# Sequence changes in a minibinder against a Sulfuricurvum Fic protein

The target was the cell filamentation protein Fic from Sulfuricurvum sp.

Target sequence: MKYYSDKPKELFAQKISYYMCELIALHPFLELNGRITRLFFDMIATFNGYEYIDYQNTLKTNDDENEFIKASIDCMTGKENKMFKIILDGLKETK

Starting binder sequence: MKKRKPLSKKELVKLFKGIIDMDIDTVKDVGKKIKERFPDFSPEDLIKIVENIKYNPNREKFRKVIIRMLKELIDELSDEEEEN

A model of the two together, with the target as the first chain:
């Protein structure tokens, strides 16, 4: 069963954010909370008809404005909503 | 439209299988391929992931998450018989 080739962008974003949060929560001390986690899911996105996920609005140098870090912290407490919105905003179908 | 081709599907599956099987040599090989596409990438970070999993009391949960992720997002855990 293939969930992502024909499914709405929102459903795919939900699945990506779910697995990112699960991996982050299991290894909170791993440095992949940033660069490697995003790289893995960028590659997965390309297999599902998307470009690399665009994080440009969430990866600022100011810690108060780094929404990816805030979303990762929420993942560790079971709150997925911030990560979902980041992923949904960053997904663009390859046309 | 900027950057190049990702790893192939088979190469990414090989990476995740290498991680959950703690196969350092496989993870190193794929890490070198990633560095060819992303010069700022450090293959050593993949080794840290494997080592952290190896000594993590939650490693079985991690394996289950990765296996489920491969099935749901990549649709690939077996190279022998694929579903239509």
């Amino acid at each position: 069963m293939k969930y992502y080739s024909d499914k709405p962008k929102e459903l795919f974003a939900q699945k990506i954010s779910y697995y990112m949060c699960e991996l982050i929560a299991l290894h909170p001390f791993l440095e992949l909370n940033g660069r490697i986690t995003r790289l893995f899911f960028d590659m997965i996105a390309t297999f599902n008809g998307y470009e690399y996920i665009d994080y440009q609005n969430t990866l600022k140098t100011n810690d108060d404005e780094n929404e990816f870090i805030k979303a990762s912290i929420d993942c560790m407490t079971g709150k997925e909503n911030k990560m979902f919105k980041i992923i949904l905003d960053g997904l663009k179908e390859t046309k | 439209m900027k950057k190049r081709k990702p790893l192939s599907k088979k190469e990414l599956v090989k990476l995740f299988k290498g991680i959950i099987d703690m196969d350092i040599d496989t993870v190193k090989d794929v890490g070198k391929k990633i560095k060819e596409r992303f010069p700022d990438f450090s293959p050593e970070d993949l080794i840290k992931i494997v080592e952290n999993i190896k000594y993590n009391p939650n490693r079985e949960k991690f394996r289950k998450v990765i296996i489920r992720m491969l099935k749901e997002l990549i649709d690939e855990l077996s190279d022998e018989e694929e579903e239509n």

All structures and binding effects described here were predicted by computation, and none was measured.

1. The first round made L7Y+K48R+N52Q+R68F in the binder. Leu7, Lys48 and Asn52 had contacted target Met43, Glu31 and Leu30, respectively, and Arg68 target Tyr18 and Tyr19. When modeled, the combination appeared to impair binding greatly and was discarded. The binder shifted, and losing the Glu31 salt bridge and Tyr18 hydrogen bond may have contributed.

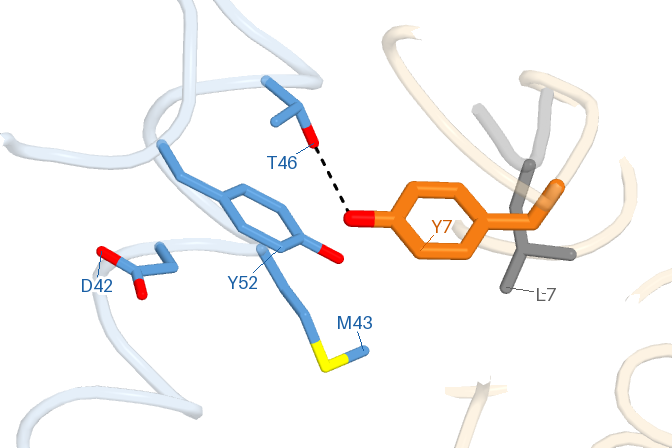
L7Y near target Met43, Thr46 and Tyr52, with the old binder laid onto the new pose (old side chain gray, new orange, target residues blue). Only one of the repeated predictions is pictured each time, with dashes for its possible hydrogen bonds; a bond that most other predictions lack is treated as absent in the text.

2. Round two introduced I19R+I66D+L73F+E83Y. Ile19 had grazed target Phe40, Ile66 had met target Leu23, and Leu73 had nestled among target Phe12, Lys15, Tyr19 and Ile44, while Glu83 had no steady partner. This variant was predicted to be a far weaker binder than the parent sequence, which was retained. No reliable complex emerged, perhaps because charges faced hydrophobic surface or phenylalanine crowded the leucine site.

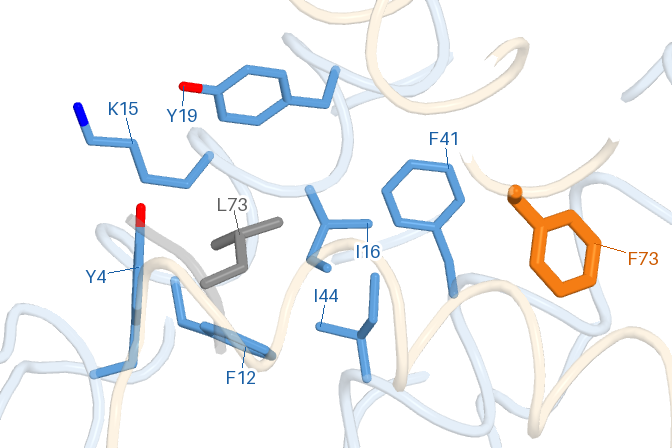
L73F, laid onto the earlier pose, among target Phe12, Lys15, Tyr19 and Ile44.

3. F16I replaced a helix 1 ring that rested against target Phe40 and Ile44. Under this change, predicted affinity fell sharply, so Phe16 stayed. Isoleucine still met Phe40 but no longer Ile44. New contacts elsewhere did not compensate, suggesting that the ring's reach and flat shape mattered beyond hydrophobicity alone.

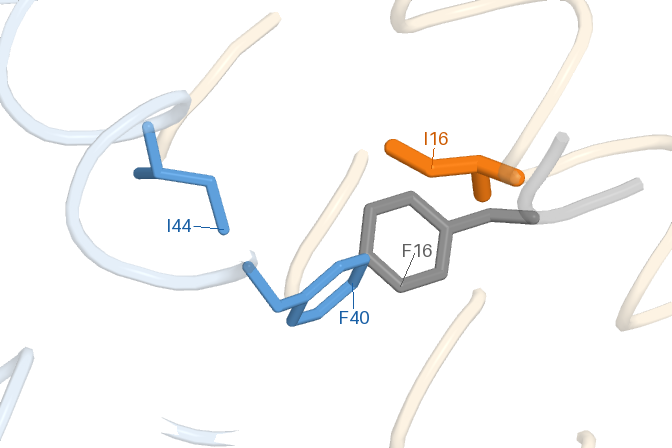
F16I beside target Phe40 and Ile44.

4. K33T+I49M+I53P+N56K came next. Ile49 in helix 3 had covered target Leu32, Ile36 and Phe40, Ile53 and Asn56 had bordered target His27, and Lys33 had no steady contact. Set against the parent sequence, the variant was about equal in computed binding and was not adopted. Met49 only skimmed the target and the hydrogen bond from position 56 disappeared, implying some tolerance in this region.

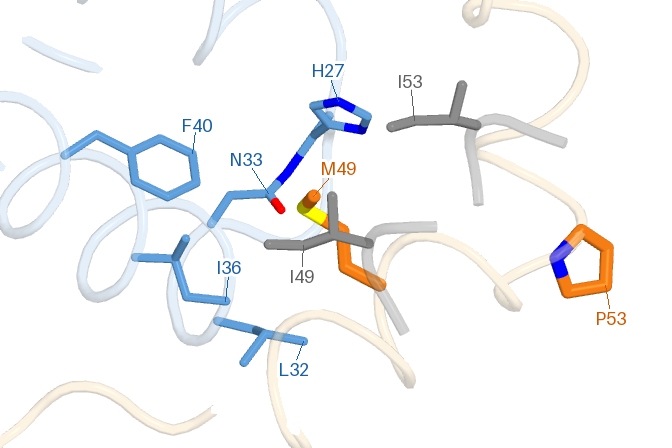
I49M+I53P near target His27, Leu32, Ile36 and Phe40.

5. V65W enlarged a helix 4 residue lying against target Tyr19 and Leu23. In the model it appeared to leave binding unaffected, and valine was kept. Tryptophan reached target Glu22 and Phe41 and hydrogen-bonded to the Tyr19 backbone, but binder Phe62, Ile66 and Met69 each lost a contact, possibly cancelling the gain.

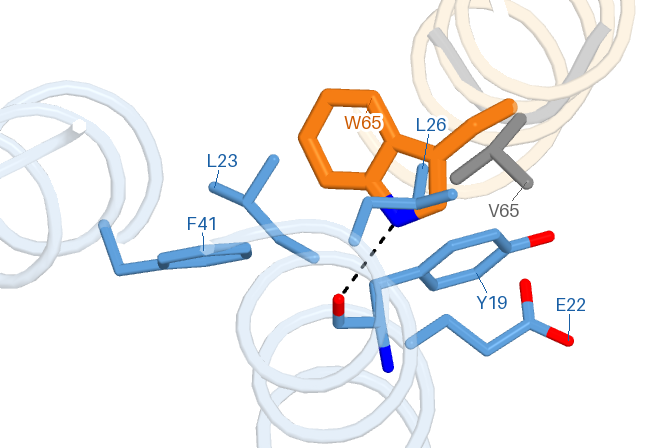
V65W beside target Tyr19, Glu22, Leu23 and Phe41.

6. D75G altered a loop residue with no steady target contact. Carrying it, the design was predicted to bind more strongly, and it became the parent sequence. Glycine made no steady contact either, so contacts did not explain the result. Greater backbone freedom just after helix 4 was one possibility.

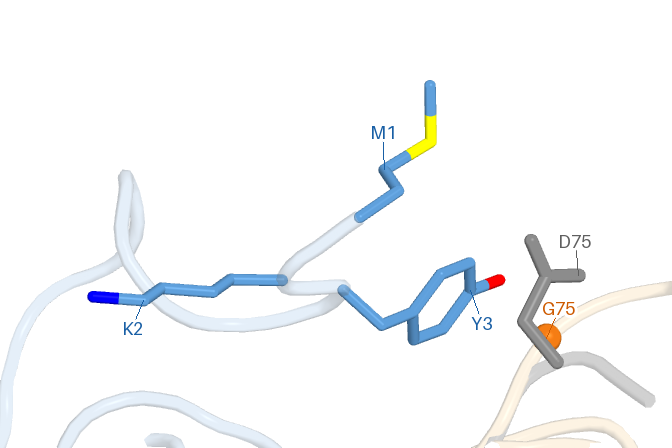
D75G with target Met1, Lys2 and Tyr3.

7. Round seven combined L12E+D45N+K61I+L73V. The first three residues had touched target Phe47, Ile36 and Leu26, respectively, and Leu73 had filled the site around target Phe12 and Tyr19. Predicted affinity dropped steeply, and the set was rejected. The binder could not be placed with confidence; a charge beside Phe47 and an underfilled leucine site were plausible causes.

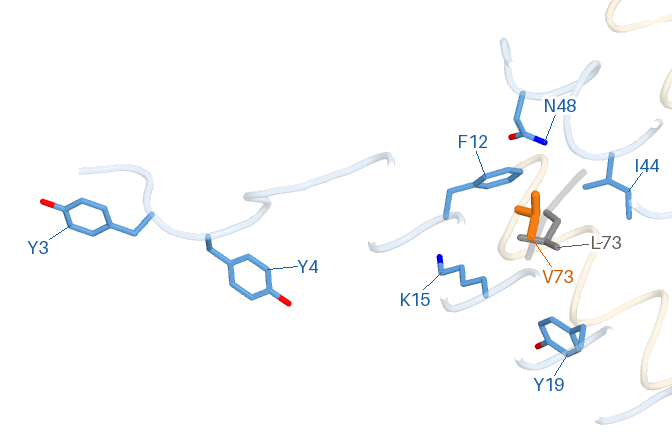
L73V among target Tyr4, Phe12, Tyr19 and Ile44.

8. In L12K+D40E+I49Y+N52F, only Asp40 had lacked a steady partner. Leu12 had met target Phe47, Ile49 target Ile36 and Phe40, and Asn52 target Leu30. Computed binding proved far inferior to that of the parent sequence, which stood. Lys12 hydrogen-bonded to target Thr46 and Phe52 reached target His27 and Phe29, but Tyr49 lost Phe40. Disrupted packing on target Ile36, Leu39 and Met43 may have outweighed the additions.

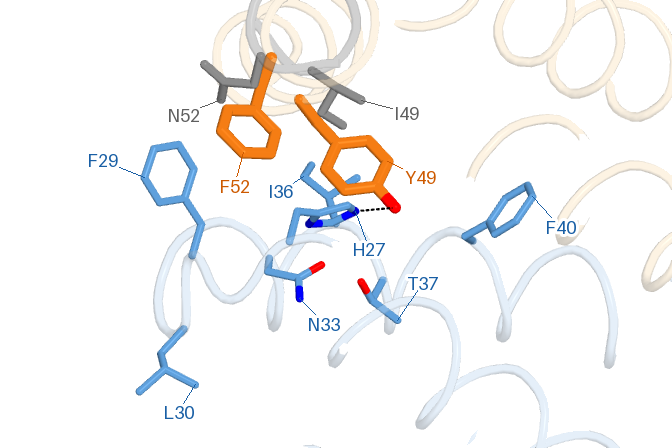
I49Y+N52F near target His27, Phe29, Ile36 and Phe40.

9. R68D reversed the charge of a helix 4 residue leaning on target Tyr19. The modeled change seemed to make little difference to binding and was not kept. Aspartate stayed against Tyr19 and added a backbone hydrogen bond, suggesting that positive charge was dispensable here.

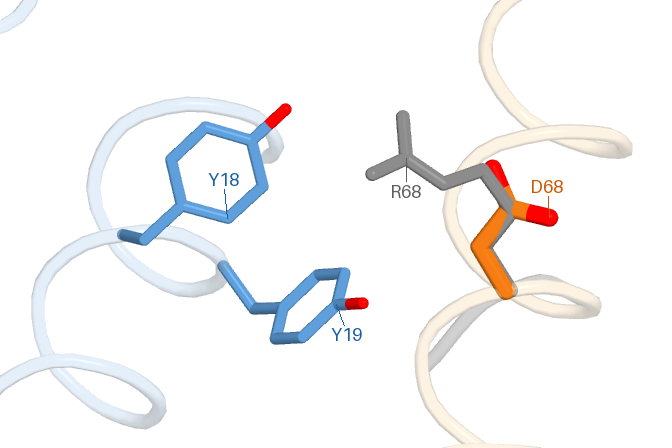
R68D beside target Tyr18 and Tyr19.

10. Round ten made R4H+L12Y+F62L+R68Q. Arg4 had brushed target Tyr52, Leu12 had met target Phe47, Phe62 target Leu23 and His27, and Arg68 target Tyr19. The result was expected to be a weaker binder and was dropped. Tyr12 gained target Met43 and Thr46, but Leu62 touched only target Leu26, and His4 and Gln68 made little contact. Losing the ring at position 62 may have contributed.

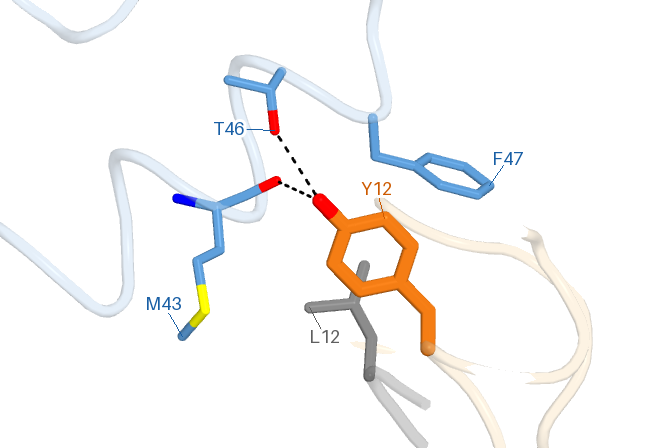
L12Y beside target Met43, Thr46 and Phe47.

11. F16L+L46Q+V65A+M69E spanned three helices. Phe16 and Leu46 had shared target Phe40, Val65 had covered the area around target Leu23, and Met69 had lain against target Tyr19, Phe41 and Ile44. Expected affinity went far down, leaving the parent sequence in place. No dependable binding arrangement was found, conceivably because smaller or polar side chains stripped away hydrophobic packing.

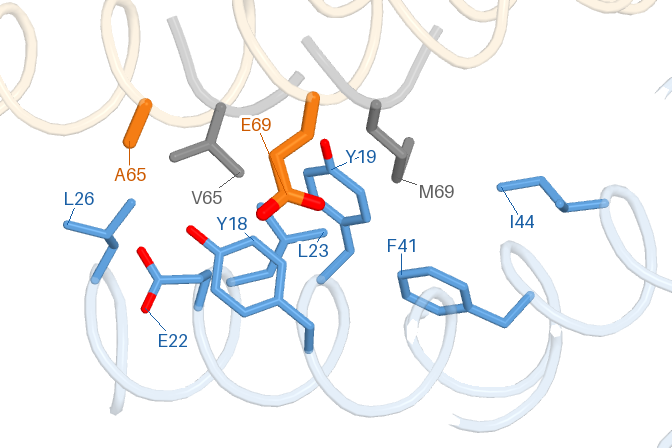
V65A+M69E, laid onto the earlier pose, near target Tyr19, Leu23, Phe41 and Ile44.

12. R4I+F38Y+M69I+G75Q followed. Arg4 had grazed target Tyr52, loop residue Phe38 had touched target Leu39, Met43 and Tyr52, and Met69 target Tyr19, Phe41 and Ile44; Gly75 had no partner. Against the parent sequence, predicted binding was inferior, and the variant was discarded. Ile4 settled on Tyr52 and Tyr38 hydrogen-bonded to target Thr46, but Ile69 lost Ile44. Its shorter reach, or removal of the glycine, could have been responsible.

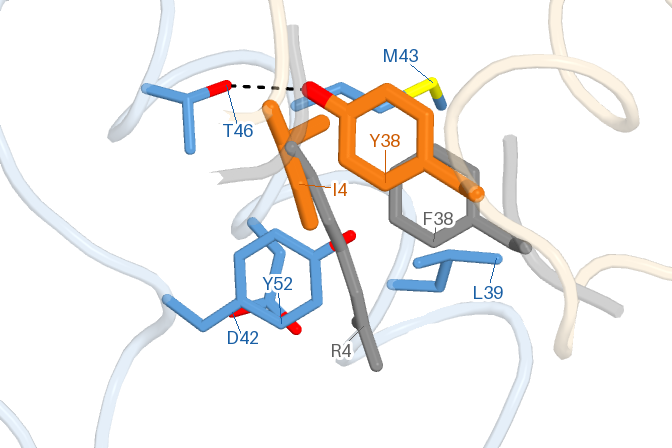
R4I+F38Y near target Leu39, Met43, Thr46 and Tyr52.

13. Round thirteen introduced F38H+N52S+N56K+I66V. Phe38 had contacted target Leu39, Met43 and Tyr52, and the others target Leu30, the Leu26 backbone and Leu23, respectively. As modeled, the set appeared to impair binding and was not retained. All four replacements only brushed the target, pointing to a cumulative loss of contact.

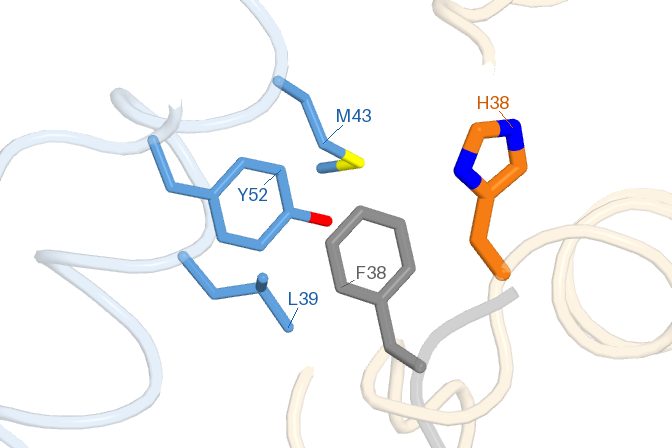
F38H beside target Leu39, Met43 and Tyr52.

14. D45E lengthened an acidic helix 3 residue that touched target Ile36. With it, the binder was predicted to be little different from the parent sequence, which was kept. Glutamate preserved that contact and formed a salt bridge with target Arg35, whose benefit may have been offset by the cost of desolvating and ordering the side chains.

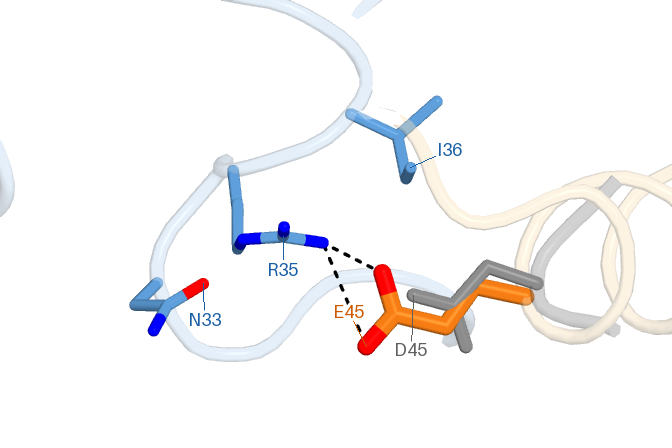
D45E beside target Arg35 and Ile36.

15. R4Y+F38H+L46V+I74V was examined next. Arg4 had skimmed target Tyr52, Phe38 had met target Leu39, Met43 and Tyr52, Leu46 target Phe40, and Ile74 target Ile44 and Phe47. Predicted affinity went up, and all four changes were carried forward. Binder Tyr4 lay against Tyr52, His38 hydrogen-bonded to it, Val46 added target Ile36, and Val74 kept only Phe47. Closer engagement of Tyr52 may have helped, although His38 had made little contact in round thirteen and no change was isolated.

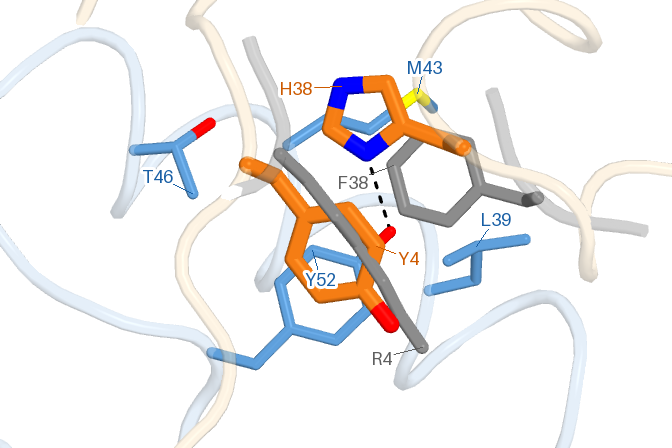
R4Y+F38H near target Met43 and Tyr52.

16. E72R reversed a helix 4 charge that had formed a salt bridge with target Lys15 and a hydrogen bond to target Tyr19. Compared with the parent sequence, the variant was far inferior in computed binding, so Glu72 remained. Arginine still rested on Tyr19 but made neither polar interaction, and it was probably repelled by Lys15.

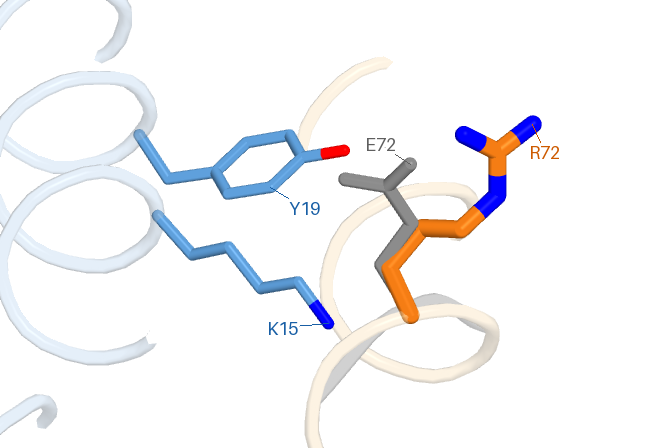
E72R beside target Lys15 and Tyr19.

17. Round seventeen made S8T+D45E+N52T+V65I. Ser8 had grazed target Phe47, Asp45 had paired with target Arg35, Asn52 had hydrogen-bonded to target Glu31, and Val65 had touched target Glu22 and Leu23. The modeled combination appeared to enhance binding and became the parent sequence. Thr8 and Glu45 kept the same partners, Thr52 traded the hydrogen bond for contact with target Leu30, and Ile65 extended to target Leu26. Added hydrophobic packing was a plausible explanation.

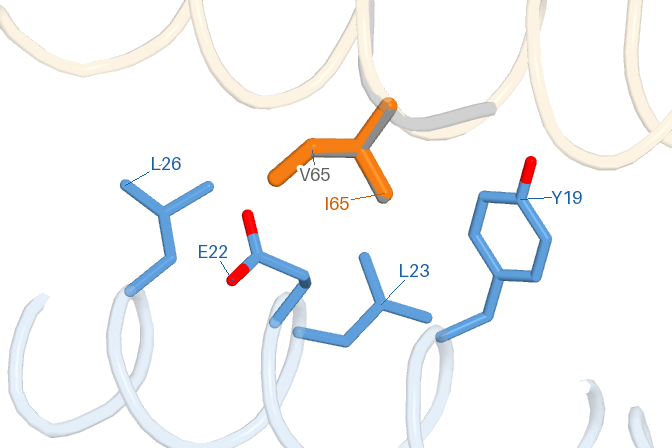
V65I beside target Glu22, Leu23 and Leu26.

18. K9V+L12I+D40L+E72R altered two helix 1 residues on target Phe47, loop residue Asp40 with its backbone hydrogen bond to target Arg35, and Glu72, the partner of target Lys15 and Tyr19. Carrying these changes, the binder was computed to be far weaker, and they were rejected. No trustworthy complex was obtained. E72R, already damaging alone, was the likeliest contributor.

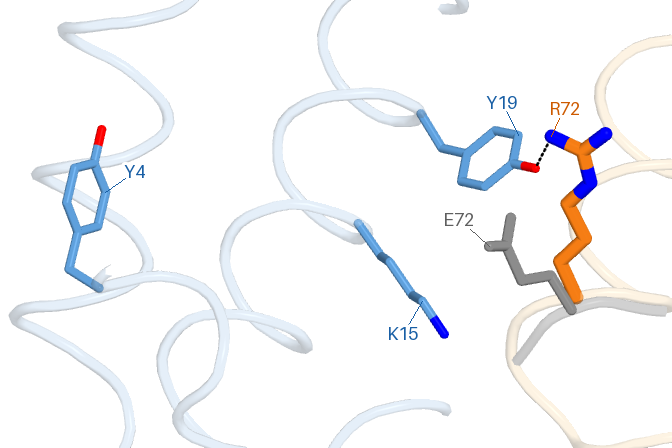
E72R near target Tyr4, Lys15 and Tyr19.

The best design came from round seventeen. It carried R4Y+S8T+F38H+D45E+L46V+N52T+V65I+I74V+D75G and was predicted to bind far better than the starting sequence, through a confidently modeled interface.

Final binder sequence: MKKYKPLTKKELVKLFKGIIDMDIDTVKDVGKKIKERHPDFSPEEVIKIVETIKYNPNREKFRKIIIRMLKELVGELSDEEEEN

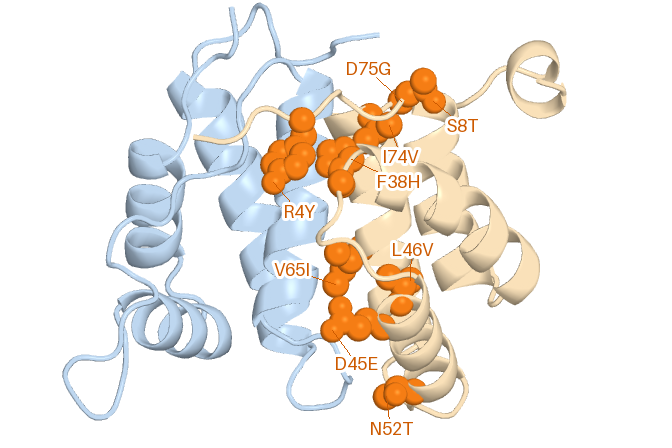
The final complex, with the target pale blue, the binder pale orange and side chains that differ from the start as orange spheres.

Overall, the predictions favored a hydrophobic binding face with a few well-placed polar groups. Single changes gave the clearest support to an aromatic ring at binder position 16 against target Phe40 and Ile44, glutamate at 72 for target Lys15 and Tyr19, and glycine at 75. Combined changes suggested, less firmly, keeping binder Phe62, Ile65 and Ile66 on target Leu23, binder Met69 and Leu73 between target Tyr19 and Ile44, and binder Leu12 on target Phe47. They also favored binder Tyr4 and His38 around target Tyr52. Positions 65 and 68 tolerated very different side chains, and extra contacts alone did not ensure better predicted binding. The models disfavored positive charge at 72, isoleucine at 16, and most combinations that put charged or smaller side chains against the target's hydrophobic surface.